Student: The target is the mitochondrial thiosulfate sulfurtransferase RDL2 from Erysiphe, possibly just one domain of it: MIDARRLSRPYTTSDNPESSEGTIKYYNFSDIKELIKAPPSSTRALIDVRENNELYHHGTIPGSLNIPLNSFPEVFTITADEFERLVGFTRPKKDVELIFFCHAGIRSFQAAFRAKMAGWSHVGNYSGGWVDWTENRGKVLKVNPPELMTGKET

The starting design is a 66-residue minibinder: QKALKIFEEVFELMSERALKGGKITEEDIEKELKEYMKKNGLSESEQKELAIDTKSNISFMLEVLN

Where do they meet?

Tutor: Binder helices 1 and 3 cover the target's helical residues I106, F109, Q110, F113 and R114, beside a loop holding H103, A104 and G105. Every structure here is a model, and every verdict on binding is a prediction drawn from it.

Student: In binder helix 1, L4 rests against target G105, I106 and S127. What does L4N do?

Tutor: It is predicted to be harmful, and the starting design stays. The mutant has no reliable pose, but a short polar amide is probably a poor partner for isoleucine.

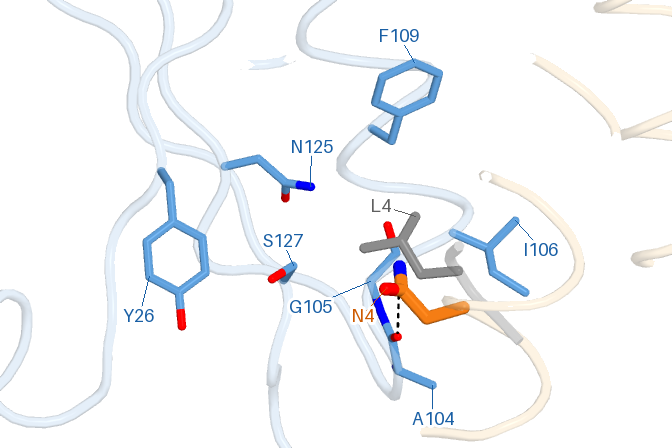
L4N near target G105, I106 and S127, with the old side chain gray, the new one orange and target residues blue. Throughout, dashed lines are the polar contacts of just the one model drawn; the text goes by what most predictions agree on, which may be fewer bonds.

Student: E63, in helix 3, forms a salt bridge with target R114. What about E63D?

Tutor: Predicted affinity increases, making this the running best. The bridge persists, and the shorter acid may give up less flexibility to form it.

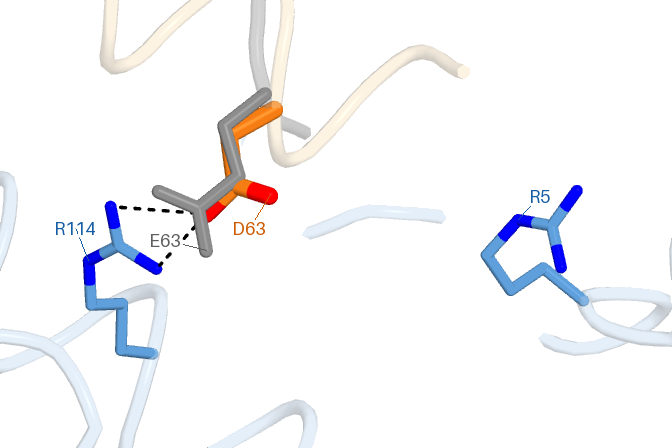
E63D with target R5 and R114.

Student: And D63Q, at that same bridge?

Tutor: The calculation disfavors it, so D63 stays. Glutamine hydrogen-bonds to R114 but has no charge, which suggests that the charge pairing matters.

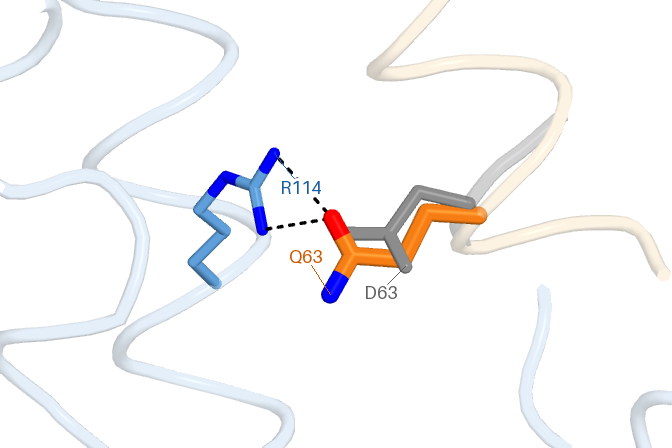
D63Q with target R114.

Student: Binder A3 only grazes target I106. How does A3P fare?

Tutor: It is predicted to be beneficial and is carried forward. The contact remains marginal. Proline often suits a helix's first turn and may stiffen this one.

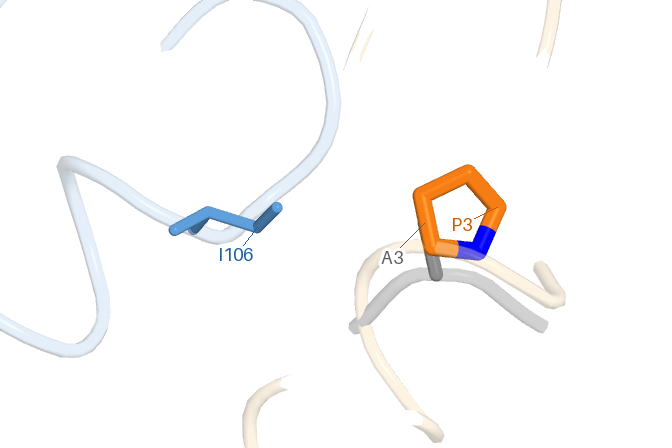
A3P with target I106.

Student: Next is F11Y+E12R. Binder F11 lies against target F109 and F113, while E12 has no lasting contact.

Tutor: That mutant is far inferior by the score and is dropped. Its pose is uncertain. A hydroxyl might fit poorly among those aromatic rings, but the charge reversal could also be responsible.

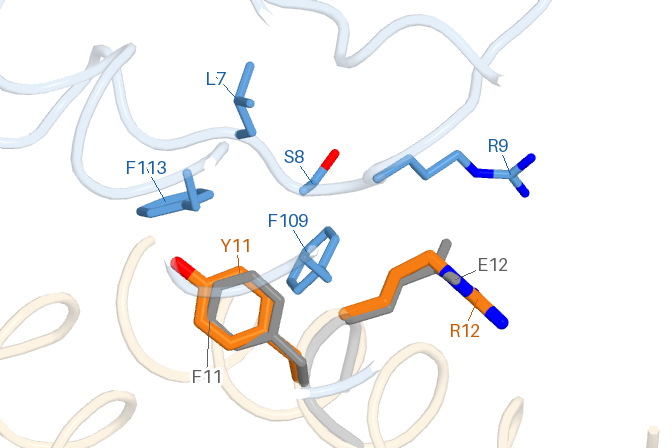
F11Y+E12R laid onto the earlier design's pose, with target L7, F109 and F113.

Student: E49, in helix 3, brushes target H103 and A104. What happens with E49I?

Tutor: The calculation favors it, and it joins the running best. Isoleucine packs against A104, whose methyl group presumably suits a hydrocarbon better than a carboxylate.

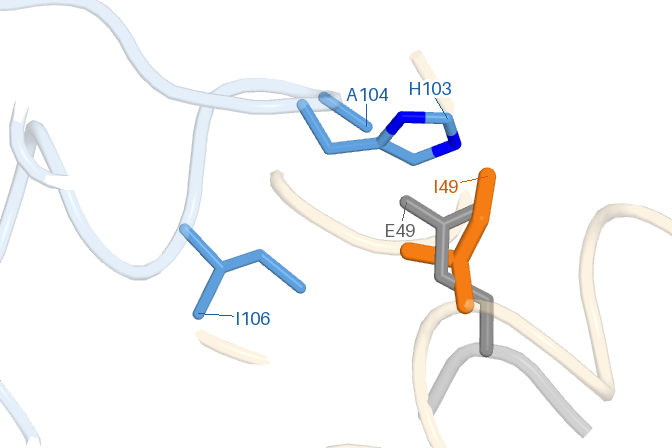
E49I with target H103, A104 and I106.

Student: Binder F7 contacts target I106, F109 and Q110. What about F7L?

Tutor: Predicted affinity decreases sharply, so F7 stays. No dependable pose emerges. Leucine is also hydrophobic, so the position probably needs the ring's size or flat shape.

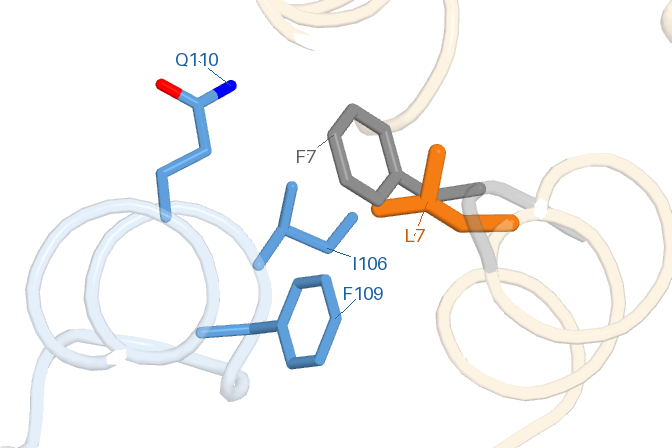
F7L with target I106, F109 and Q110.

Student: Its neighbor E8 now makes only light contact with target F109. And E8L?

Tutor: That is predicted to be helpful, and it is kept. Leucine settles against the target's L7 and F109, likely extending the nonpolar interface.

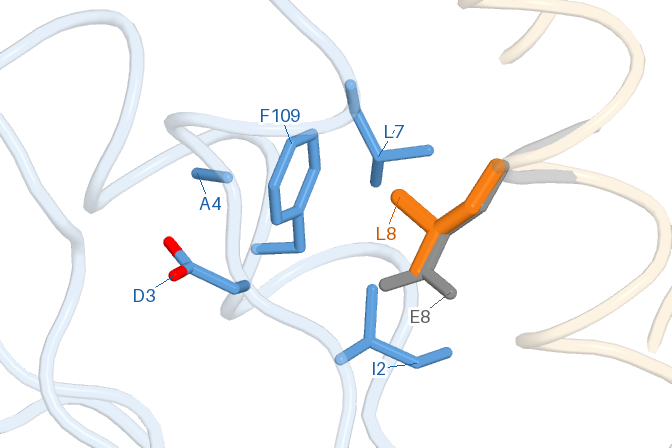
E8L with target A4, L7 and F109.

Student: N57, in helix 3, hydrogen-bonds to target Q110. How does N57Q compare?

Tutor: It is inferior by the score and is set aside. Glutamine leans on I106 and loses the hydrogen bond, perhaps because the extra methylene misplaces its amide.

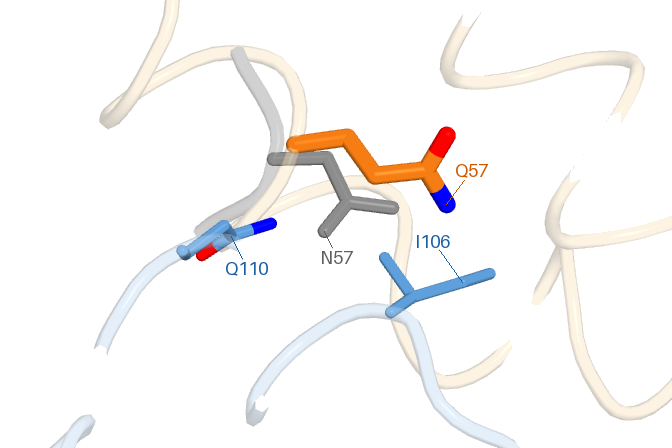
N57Q with target I106 and Q110.

Student: What if N57G replaces that same partner of Q110?

Tutor: It is predicted to be strongly deleterious, so N57 remains. Glycine hardly reaches Q110, the binder shifts, and its F7 comes off Q110 too. Binder F11 gains target A4 and S8, and binder L19 gains target R5, apparently without compensating. Glycine may also loosen the helix.

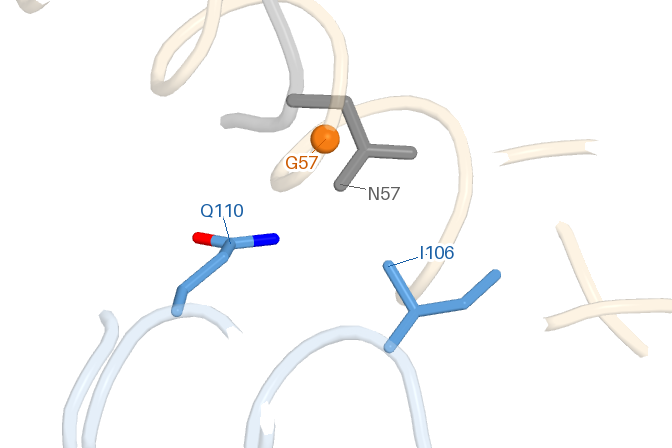
N57G with target I106 and Q110.

Student: Binder P3 just skims target I106. What does P3H do?

Tutor: The calculation disfavors it, and proline is retained. Histidine also skims I106, but the pose moves: binder I49 leaves target A104, and binder D53 loses a salt bridge with target R107. This position may influence how the whole binder sits.

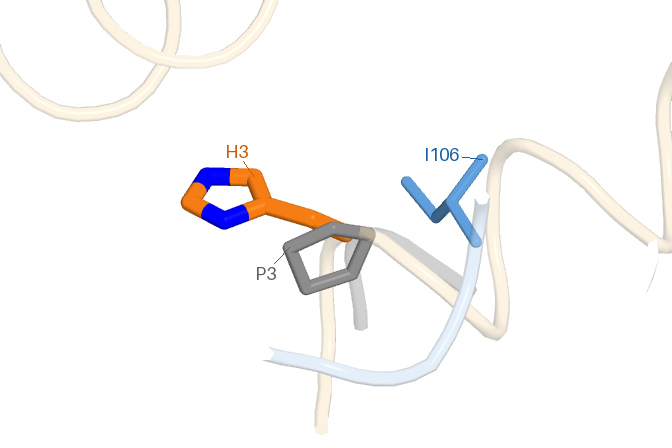
P3H with target I106.

Student: In the running best, L4 packs against target I106. What about L4K?

Tutor: It is predicted to be very harmful, so leucine stays. In a shifted pose, lysine contacts G105 and I106 and hydrogen-bonds to target S127, including its backbone. Those bonds may not repay the cost of taking a charge out of water. As with asparagine, polarity seems unwelcome here.

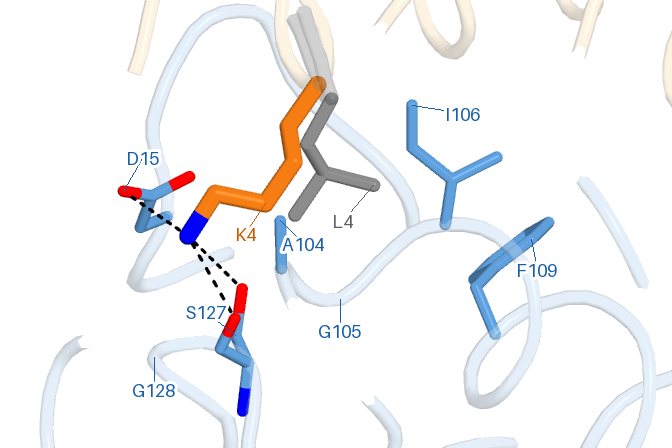
L4K with target G105, I106 and S127.

Student: E16, in helix 1, has no stable target contact. And E16A?

Tutor: It is predicted to be neutral, and the running best keeps E16. Alanine makes no stable contact either, so the position probably contributes little.

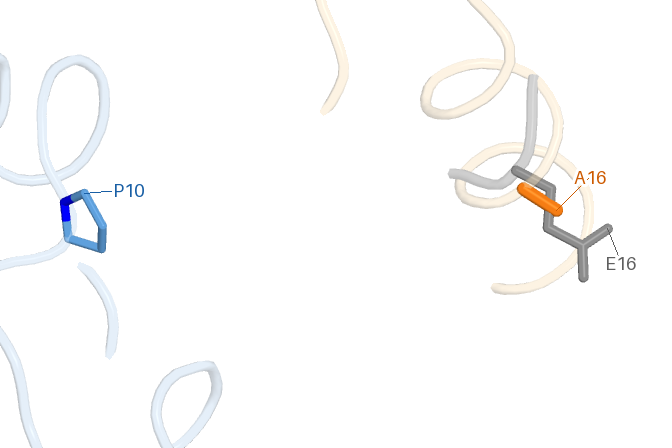
E16A with target P10.

Student: How does P3G fare, at that light contact with target I106?

Tutor: Predicted affinity decreases greatly, and P3 stays. Glycine still grazes I106, but the binder shifts, its L4 gaining target S127 while its I49 loses A104. Since proline outscores alanine, histidine and glycine with much the same contact, backbone rigidity is a plausible explanation.

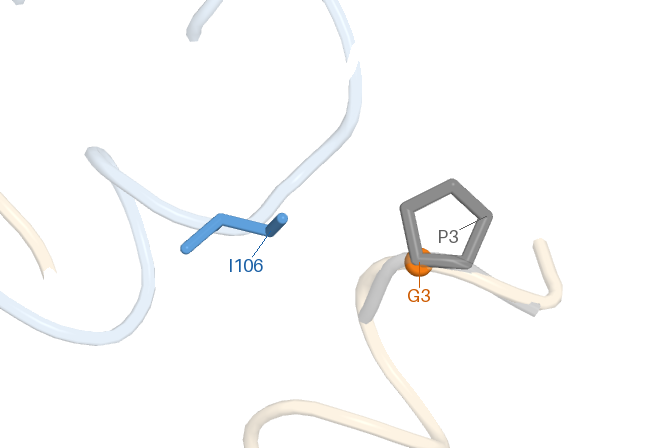
P3G with target I106.

Student: What about N57H, again at the hydrogen bond to target Q110?

Tutor: It is predicted to be harmless but no gain, so N57 is kept. Histidine preserves the bond and packs against I106. The pose shifts, with binder D53 and S56 gaining hydrogen bonds to target N70. Of the replacements here, only histidine keeps both the Q110 bond and the score, suggesting that this bond counts.

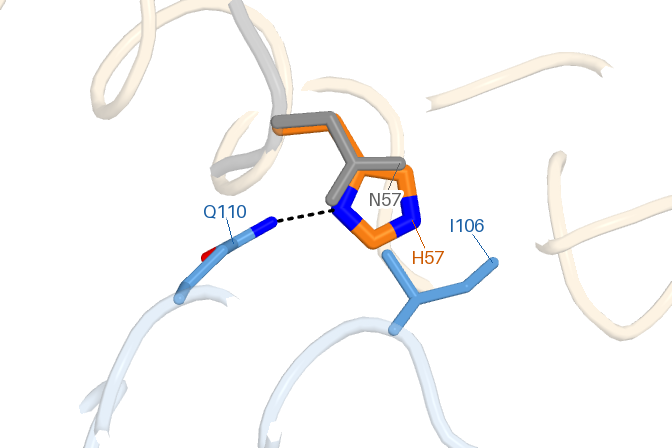
N57H with target I106 and Q110.

Student: L33 is in helix 2 and I52 in helix 3, neither in steady contact with the target. What does L33Q+I52A do?

Tutor: The mutant is superior by the score, and both substitutions are carried forward. Neither new residue holds a target contact, so the contacts do not explain the gain, and neither can be credited alone.

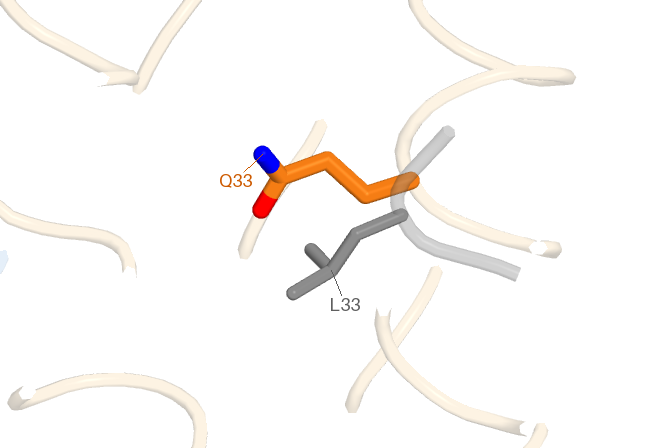
L33Q, with no target residue close enough to be drawn.

Student: Binder I49 sits on target A104, and binder S56 lightly touches target N70, R107 and Q110. What about I49Q+S56N?

Tutor: The pair is predicted to be deleterious and is not adopted. Q49 only brushes H103 and A104, N56 only brushes N70 and Q110, and binder D53 loses its bridge to R107. Weaker packing on A104 would fit the E49I result, but either substitution could be responsible.

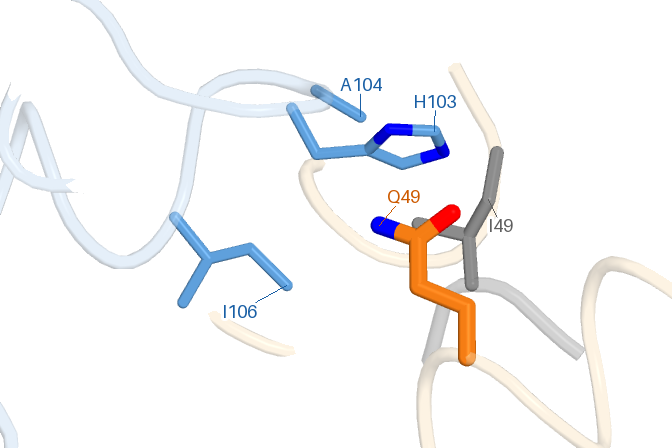
I49Q with target H103, A104 and I106.

Student: Which design is best overall?

Tutor: The one carrying A3P+E8L+L33Q+E49I+I52A+E63D. It is far superior to the start by the score, and its modeled interface is confident: QKPLKIFLEVFELMSERALKGGKITEEDIEKEQKEYMKKNGLSESEQKILAADTKSNISFMLDVLN

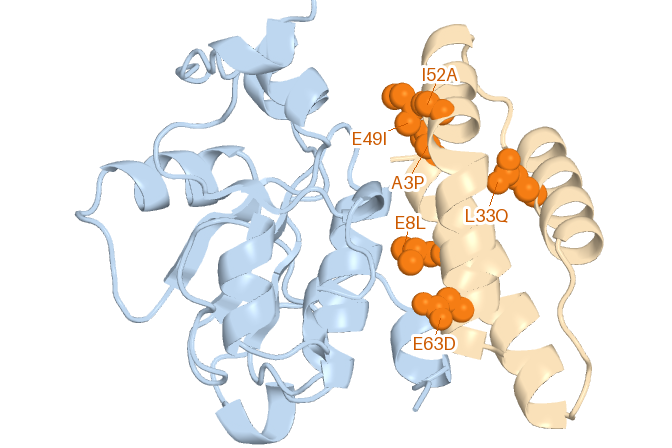
The final complex, with the target pale blue, the binder pale orange and side chains that differ from the start as orange spheres.

Student: So what does this target want from a binder?

Tutor: The predictions favor broad nonpolar cover for target I106, F109 and F113. Binder helix 1 supplies leucines at 4 and 8 and phenylalanines at 7 and 11. Helix 3 adds F60 and V64 against F113, though neither is varied here, and isoleucine at 49 against target A104.

Around that patch, they favor asparagine or histidine at binder position 57 to hydrogen-bond with target Q110, and aspartate at 63 to pair with target R114. Binder D53, also untested, bridges to target R107. Proline is preferred at binder position 3, probably for its rigidity.

The calculation disfavors polar or charged residues at binder position 4, shrinking F7 to leucine, losing the charge at 63, histidine at 3, glutamine at 57, glycine at either 3 or 57, and the pairs F11Y+E12R and I49Q+S56N.